User: An exposed phenylalanine stands out in this site on the Steinernema RlpA-like double-psi beta-barrel domain-containing protein. How does the antibody Fv meet it?

The target: MFTFLCGVHIEQEQDGDFTYYNDAGFGACGDPIDAATEDLVAVSYEWFSTDEFPNPNNDPVCKNVCVTVSYGGKSITVPVKDKCPSCNKHHLDLSQSAFQQLADLDVGHVYGAKFTFVYCYKNV

The starting Fv: VH: QVQLQQSGAELVRAGSSVKMSCKASGYNFTYYQMNWVKQRPGQGLEWIGYIFPYNGRTSYNEKFKGKTTLTVDRSSSTAYMQLRSLTSEDAAVYFCARLPRGDGGSRSSGMGSWGQGTTLTVSS VL: DIQMTQTTSSLSASLGDRVTISCRASQDVSNFLNWYQQKPDGTVKLLIYYADTLESGVPSRFSGSGSGTDYSLTISNLEHEDIATYFCQQKYNEPYTFGGGTKLEIK

The predicted pose of the binder on its target:
């Protein structure tokens, strides 16, 4: 049984692909981030409900939401901290440190992954 | 309104160092990257790097590593750029430019506010 | 490094004209592409960010278009104040490289 949260399908596994980025600044979810060294993900703008939450800091996709990414027999879980304006729904932009856990940076863009939105903390 | 006031023109001997400043006003200095850009006559614009004043994290164009050091003084809302071992190649106008926080974090933003530039002349 | 090419280094046009300035990236930059104006006095201002989003306070006669590797800045109804050099910049990956610039003159 799946739980829905403002367009995010918690625990529904999806096909996807991922790239990485590594800049520092404030992420769309309102936290200071360093994508070079912190495990995190920027998810597609399509997961944000911009009409209802014009300030993305307040979007439920930023609140206690993580993504579990599986590729090549490996799996990681990272918090949603940012928005990817160039990504379709199936494209994740992982922090560099998160990407390195799944693939070599030289690959640049990994296809044939699976990902699932999950709560970061289990008492939801 | 956002203002970036850069220090005055510099005339410095080859082989020595220079430190120029960019004083910010009209916004919360720590929330936004400060970028630096070089312009030599006839060569257009070159991105040098940025500093994120919140935590001092820097990122440099590899071409300028070893040549430049970016720092901030948060209490005076001032960013600094030091150039060392000056040569005629370093003679240029140098700009500071603020990267505003947009809806998609800092990644989708352009440098919206620029200082007036500091002219560096290098003597032999 | 991603190379940004503006093949036209200089261009002349008349008041009221519509001009298009091209910018090509050496790889897909996914609309992380900005346009800047540098006036003859050296002042620089952002015109367009994220390929086609107009910066606040910029006249609507400026517009951006393109995707992937090919981007354009269009200026409609040219005015004297548009005498400037125009630079594209990619912000997809560091280093955030600029095009060589296109100098616009009004004849």
């Amino acid at each position: 049984m799946f739980t829905f949260l403002c367009g995010v399908h918690i625990e529904q596994e999806q096909d996807g692909d991922f790239t990485y980025y590594n800049d520092a600044g404030f992420g769309a979810c309102g936290d200071p981030i360093d994508a070079a060294t912190e495990d995190l993900v920027a998810v597609s703008y399509e997961w944000f409900s911009t009409d209802e939450f014009p300030n993305p800091n307040n979007d439920p996709v930023c609140k206690n939401v993580c993504v579990t990414v599986s590729y090549g027999g490996k799996s990681i879980t990272v918090p949603v901290k940012d928005k990817c304006p160039s990504c379709n729904k199936h494209h994740l932009d992982l922090s560099q440190s998160a990407f390195q856990q799944l693939a070599d940076l030289d690959v640049g863009h990994v296809y044939g992954a699976k990902f699932t939105f999950v709560y970061c903390y289990k008492n939801v | 309104q956002v203002q970036l006031q850069q220090s005055g023109a510099e005339l410095v001997r080859a082989g020595s160092s220079v430190k120029m400043s960019c004083k910010a006003s009209g916004y919360n200095f720590t929330y936004y990257q400060m970028n630096w850009v070089k312009q030599r006559p006839g060569q257009g614009l070159e991105w040098i790097g940025y500093i994120f004043p919140y935590n001092g994290r820097t990122s440099y164009n590899e071409k300028f590593k070893g040549k430049t050091t970016l720092t901030v003084d948060r209490s005076s809302s001032t960013a600094y750029m030091q150039l060392r071992s000056l040569t005629s190649e370093d003679a240029a106008v140098y700009f500071c430019a603020r990267l505003p926080r947009g809806d998609g974090g800092s990644r989708s933003s352009g440098m919206g506010s620029w200082g007036q530039g500091t002219t560096l002349t290098v003597s032999s | 490094d991603i190379q940004m090419t503006q093949t036209t280094s200089s261009l002349s046009a008349s008041l009221g004209d519509r001009v298009t300035i091209s910018c090509r990236a050496s790889q897909d930059v996914s609309n992380f592409l900005n346009w800047y104006q540098q006036k003859p006095d050296g002042t620089v201002k952002l015109l367009i960010y994220y390929a086609d989003t107009l910066e606040s306070g910029v006249p609507s006669r400026f517009s951006g278009s393109g995707s992937g590797t090919d981007y354009s800045l269009t200026i409609s109804n040219l005015e004297h104040e548009d005498i400037a050099t125009y630079f594209c910049q990619q912000k997809y990956n560091e280093p955030y490289t600029f095009g060589g610039g296109t100098k616009l003159e009004i004849k």

Model: That is target F26, contacted by VH Y31, F52, Y54 and R101, with each chain numbered sequentially. Every structure and outcome here comes from prediction, and none from experiment.

User: What do VH Y54K and R57E do?

Model: Computed binding drops sharply. In CDR-H2, Y54 lies against target F26 and P32, while R57 forms a salt bridge with target D34 and hydrogen-bonds to the N22 backbone. The variant cannot be placed reliably, perhaps partly because glutamate would repel D34.

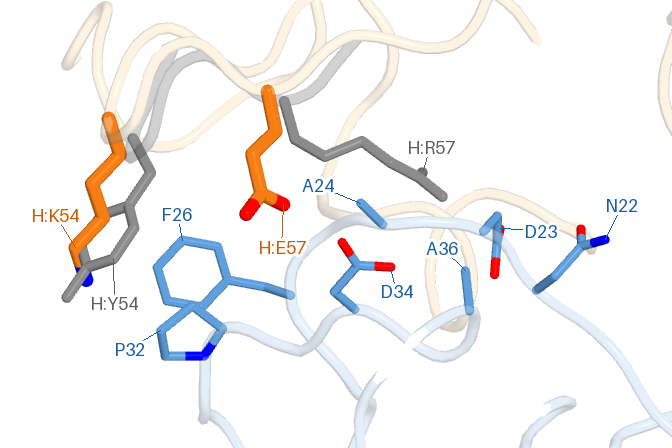
VH Y54K and R57E on the earlier pose near target F26, P32 and D34, with old side chains gray, new ones orange and target residues blue. These views use one predicted model apiece and draw its polar contacts as dashes; the description keeps to bonds found in a majority of the models.

User: And VH N28D with VL Y92M?

Model: Computed binding goes up, making this the running best. Neither position holds a lasting target contact before or after, so the contacts leave the gain unexplained.

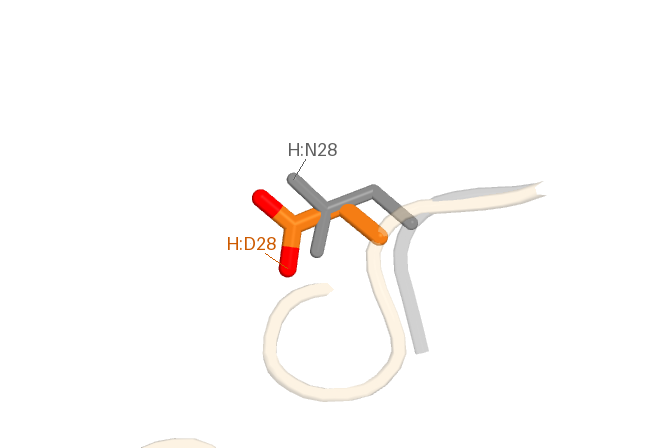
VH N28D, with no target residue close enough to draw.

User: Building on that, VH R57T with VL F32R?

Model: Computed binding goes down. Threonine keeps contact with target A24 but loses D34 and N22. VL R32 leaves target P85 and S86 for D93 and the Y20 backbone, and the pose shifts. The new pairings apparently fail to compensate.

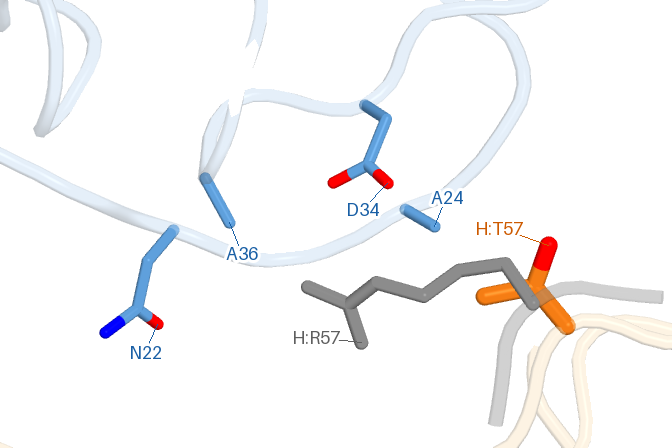
VH R57T near target N22, A24 and D34.

User: What about VH R57E with VL N93S?

Model: Computed binding falls steeply, leaving no trustworthy pose. VL N93 has no stable contact to lose, so suspicion rests on reversing the charge beside target D34.

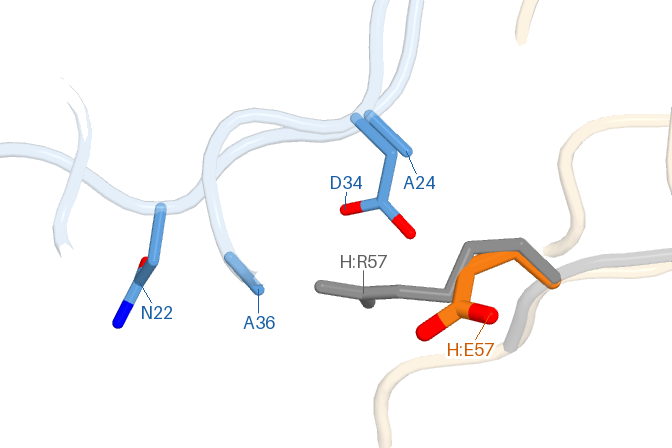
VH R57E near target N22, A24 and D34.

User: VH Y54N and G105W?

Model: Computed binding is much lower, and the placement is uncertain. Asparagine removes the ring against target F26 and P32. G105, in CDR-H3, skims target F26, G27, A28 and D82, where tryptophan may not fit.

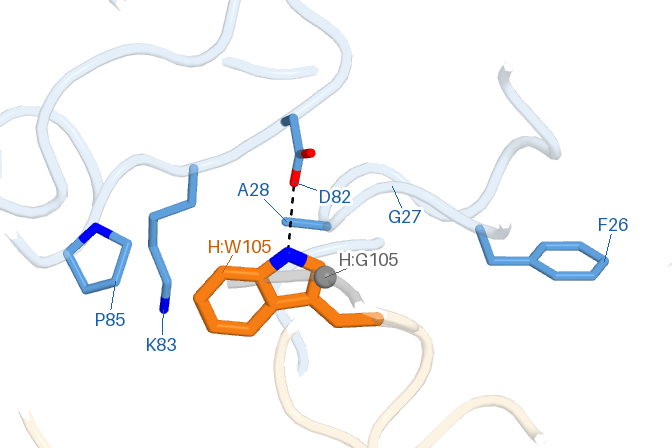
VH G105W near target F26, G27, A28 and D82.

User: VH Y31F and VL F32Y?

Model: Computed binding rises strongly, and both join the running best. Without its hydroxyl, VH F31 in CDR-H1 reaches target P32 as well as F26, plausibly suiting that nonpolar patch. VL Y32 retains target P85 and S86 and adds a hydrogen bond to S86. Nearby, VH Y32 meets F26 as F52 and Y54 release it, and VH N55 bonds to target D34. Neither mutation can be credited alone.

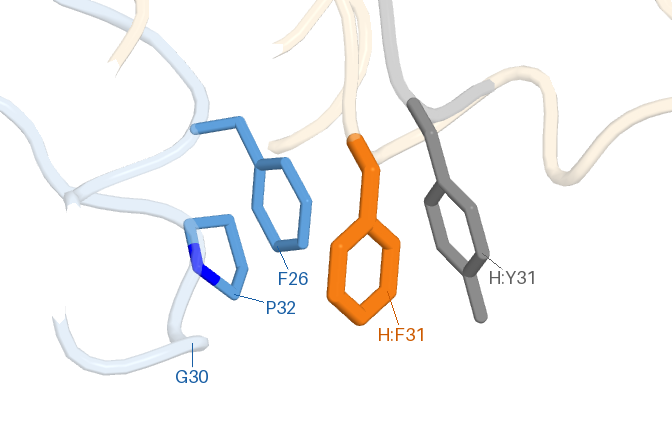
VH Y31F near target F26 and P32.

User: From there, VL S30E and Y32H?

Model: Computed binding holds about steady, so the running best stands. Either residue at VL 30 only grazes target S86. Histidine gives up the S86 hydrogen bond and most contact with P85, suggesting that this CDR-L1 edge is tolerant.

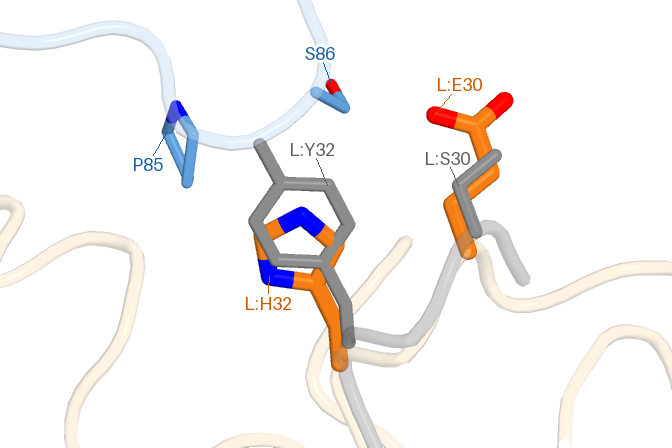
VL S30E and Y32H near target P85 and S86.

User: VH Y32I with R107Y?

Model: Computed binding goes far down. Isoleucine loses target F26. Tyrosine at VH 107 still lies against target Y21, but the salt bridge to D93 becomes a hydrogen bond. That aspartate may need a positive partner.

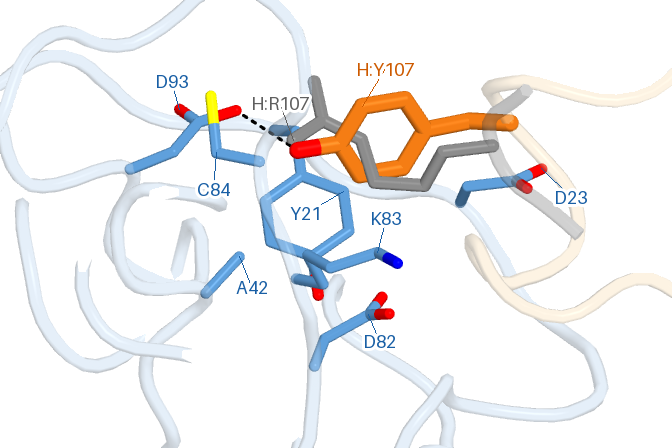
VH R107Y near target Y21 and D93.

User: How do VH F52H and VL E94N fare?

Model: There is a large fall in computed binding, with no dependable pose. F52 covers target A24, G25 and P32, a surface that probably suits polar histidine less. Any benefit from removing the VL E94 charge near target D23 is hidden.

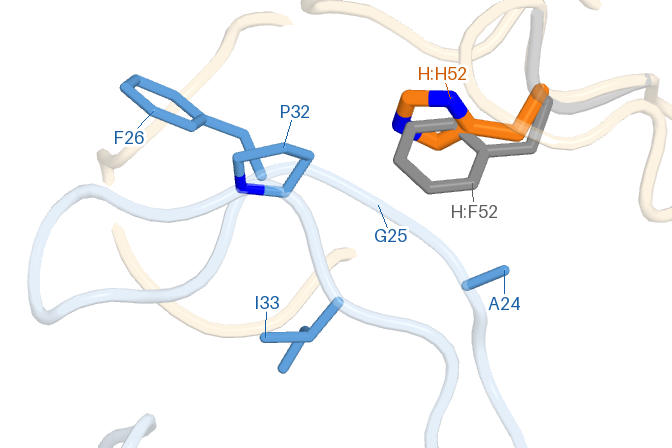
VH F52H on the earlier pose, near target A24, G25 and P32.

User: VH S108D and VL Y50Q?

Model: Computed binding declines heavily. Aspartate makes fuller contact with target P85, but glutamine loses the tyrosine's contact with that proline and the hydrogen bond to its backbone. A ring may suit proline better, though VH contacts also rearrange.

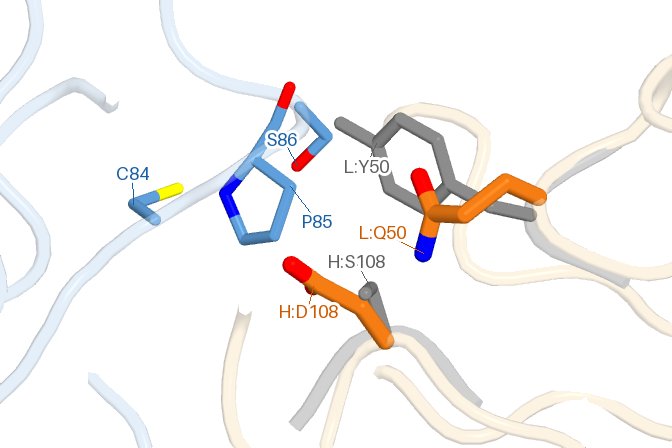
VH S108D and VL Y50Q near target P85 and S86, with the old binder laid onto the new pose.

User: VH F31L with Q33R?

Model: Computed binding ends up far lower. Leucine keeps target F26 but misses P32. Arginine preserves the hydrogen bond to the target A24 backbone and presses against A24 and G25. Its bulk may unsettle its neighbors, as VH N55 loses target D34.

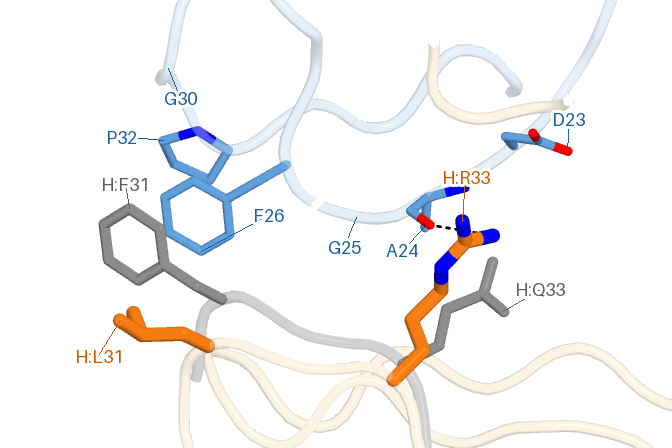
VH F31L and Q33R near target A24, G25, F26 and P32.

User: VH Y50S and R101Q?

Model: The pair sends computed binding well down. Serine appears too short for the tyrosine's hydrogen bond to the target A24 backbone. Glutamine stays against target F26 but loses the arginine's bonds to target A28, N55 and N57, and the pose moves.

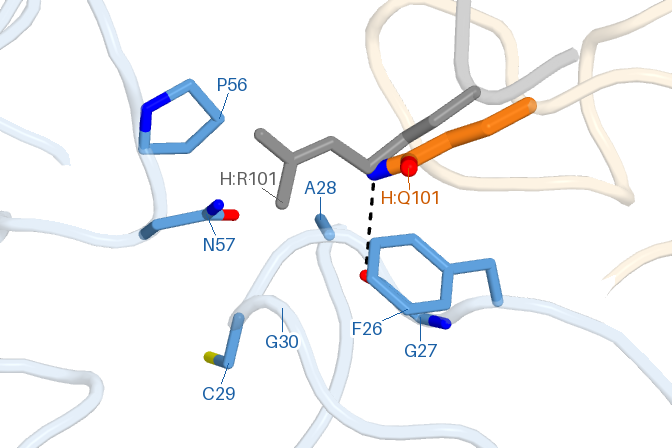
VH R101Q near target F26, A28 and N57.

User: VH F31Y with Y50E?

Model: Computed binding plunges, and no pose is convincing. Tyrosine at VH 31 is tolerated in the starting design, so Y50E is the likelier cause, replacing the partner of the target A24 backbone with an acid near an already acidic surface.

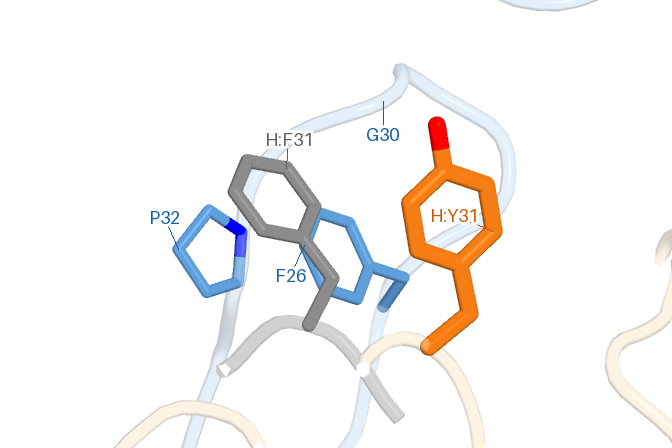
VH F31Y near target F26 and P32.

User: VH G105P and S106D?

Model: Computed binding takes a large step down. S106 rests against target G25 and pairs backbone to backbone with F26, and aspartate keeps neither contact. Proline only brushes target D82, and its rigidity may distort the loop.

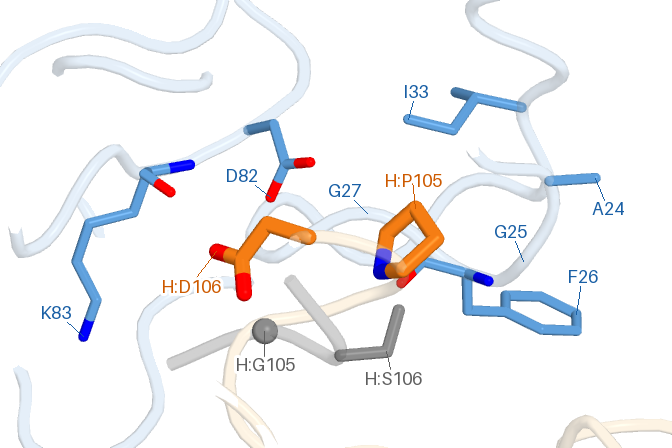
VH G105P and S106D near target G25, F26 and D82, with the old binder laid onto the new pose.

User: VH P100G and VL Y32F?

Model: Computed binding goes up, and both are kept. VL F32 still contacts target P85 and S86, without the hydrogen bond. VH 100 has no lasting contact either way, but glycine may let CDR-H3 resettle: VH D103 gains a salt bridge to target K83 and VH G104 bonds to target N57, while VH R101 loses hydrogen bonds.

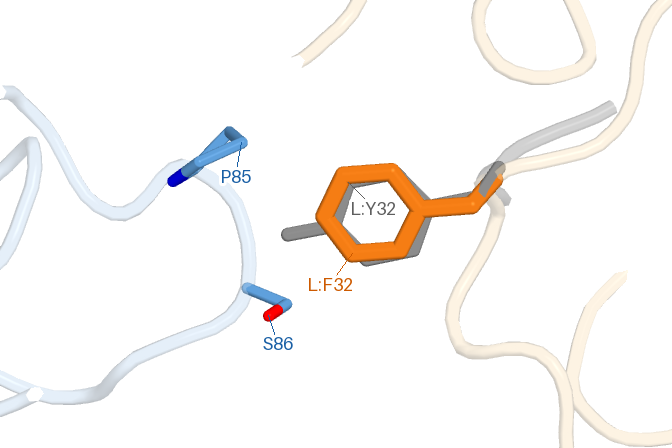
VL Y32F near target P85 and S86.

User: Which design is best overall?

Model: That one, with computed binding far above the start. It carries VH N28D, Y31F and P100G plus VL Y92M, while VL 32 is phenylalanine again.

Its sequence: VH: QVQLQQSGAELVRAGSSVKMSCKASGYDFTFYQMNWVKQRPGQGLEWIGYIFPYNGRTSYNEKFKGKTTLTVDRSSSTAYMQLRSLTSEDAAVYFCARLGRGDGGSRSSGMGSWGQGTTLTVSS VL: DIQMTQTTSSLSASLGDRVTISCRASQDVSNFLNWYQQKPDGTVKLLIYYADTLESGVPSRFSGSGSGTDYSLTISNLEHEDIATYFCQQKMNEPYTFGGGTKLEIK

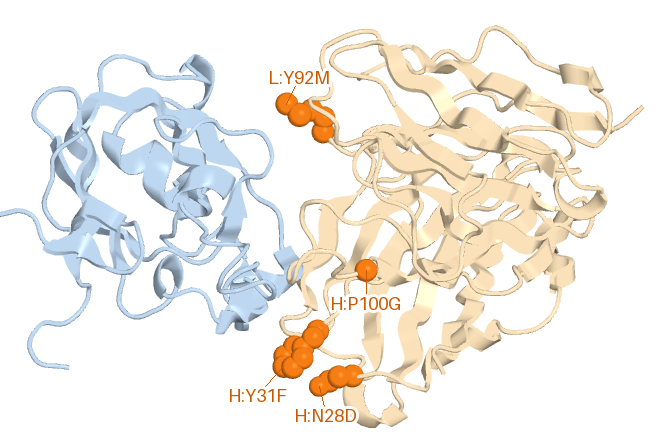
The final complex, with the target pale blue, the binder pale orange and side chains that differ from the start as orange spheres.

User: What does this target want from a binder?

Model: Mutations come in pairs, so single-position preferences are inferences. The predictions favor rings at VH 31, 52 and 54 over the target's A24 to F26 stretch and P32, and arginines at VH 57 and 107 facing target D34 and D93. They favor VH Q33 and Y50 bonding to the target A24 backbone, VH R101 against target F26, and VL Y50 against target P85, with more freedom at VL 32. In CDR-H3, they favor glycine at VH 100 and 105 and serine at 106. They disfavor acids at VH 50, 57 and 106, bulk or rigidity at VH 105, and polar replacements for the interface rings of CDR-H2.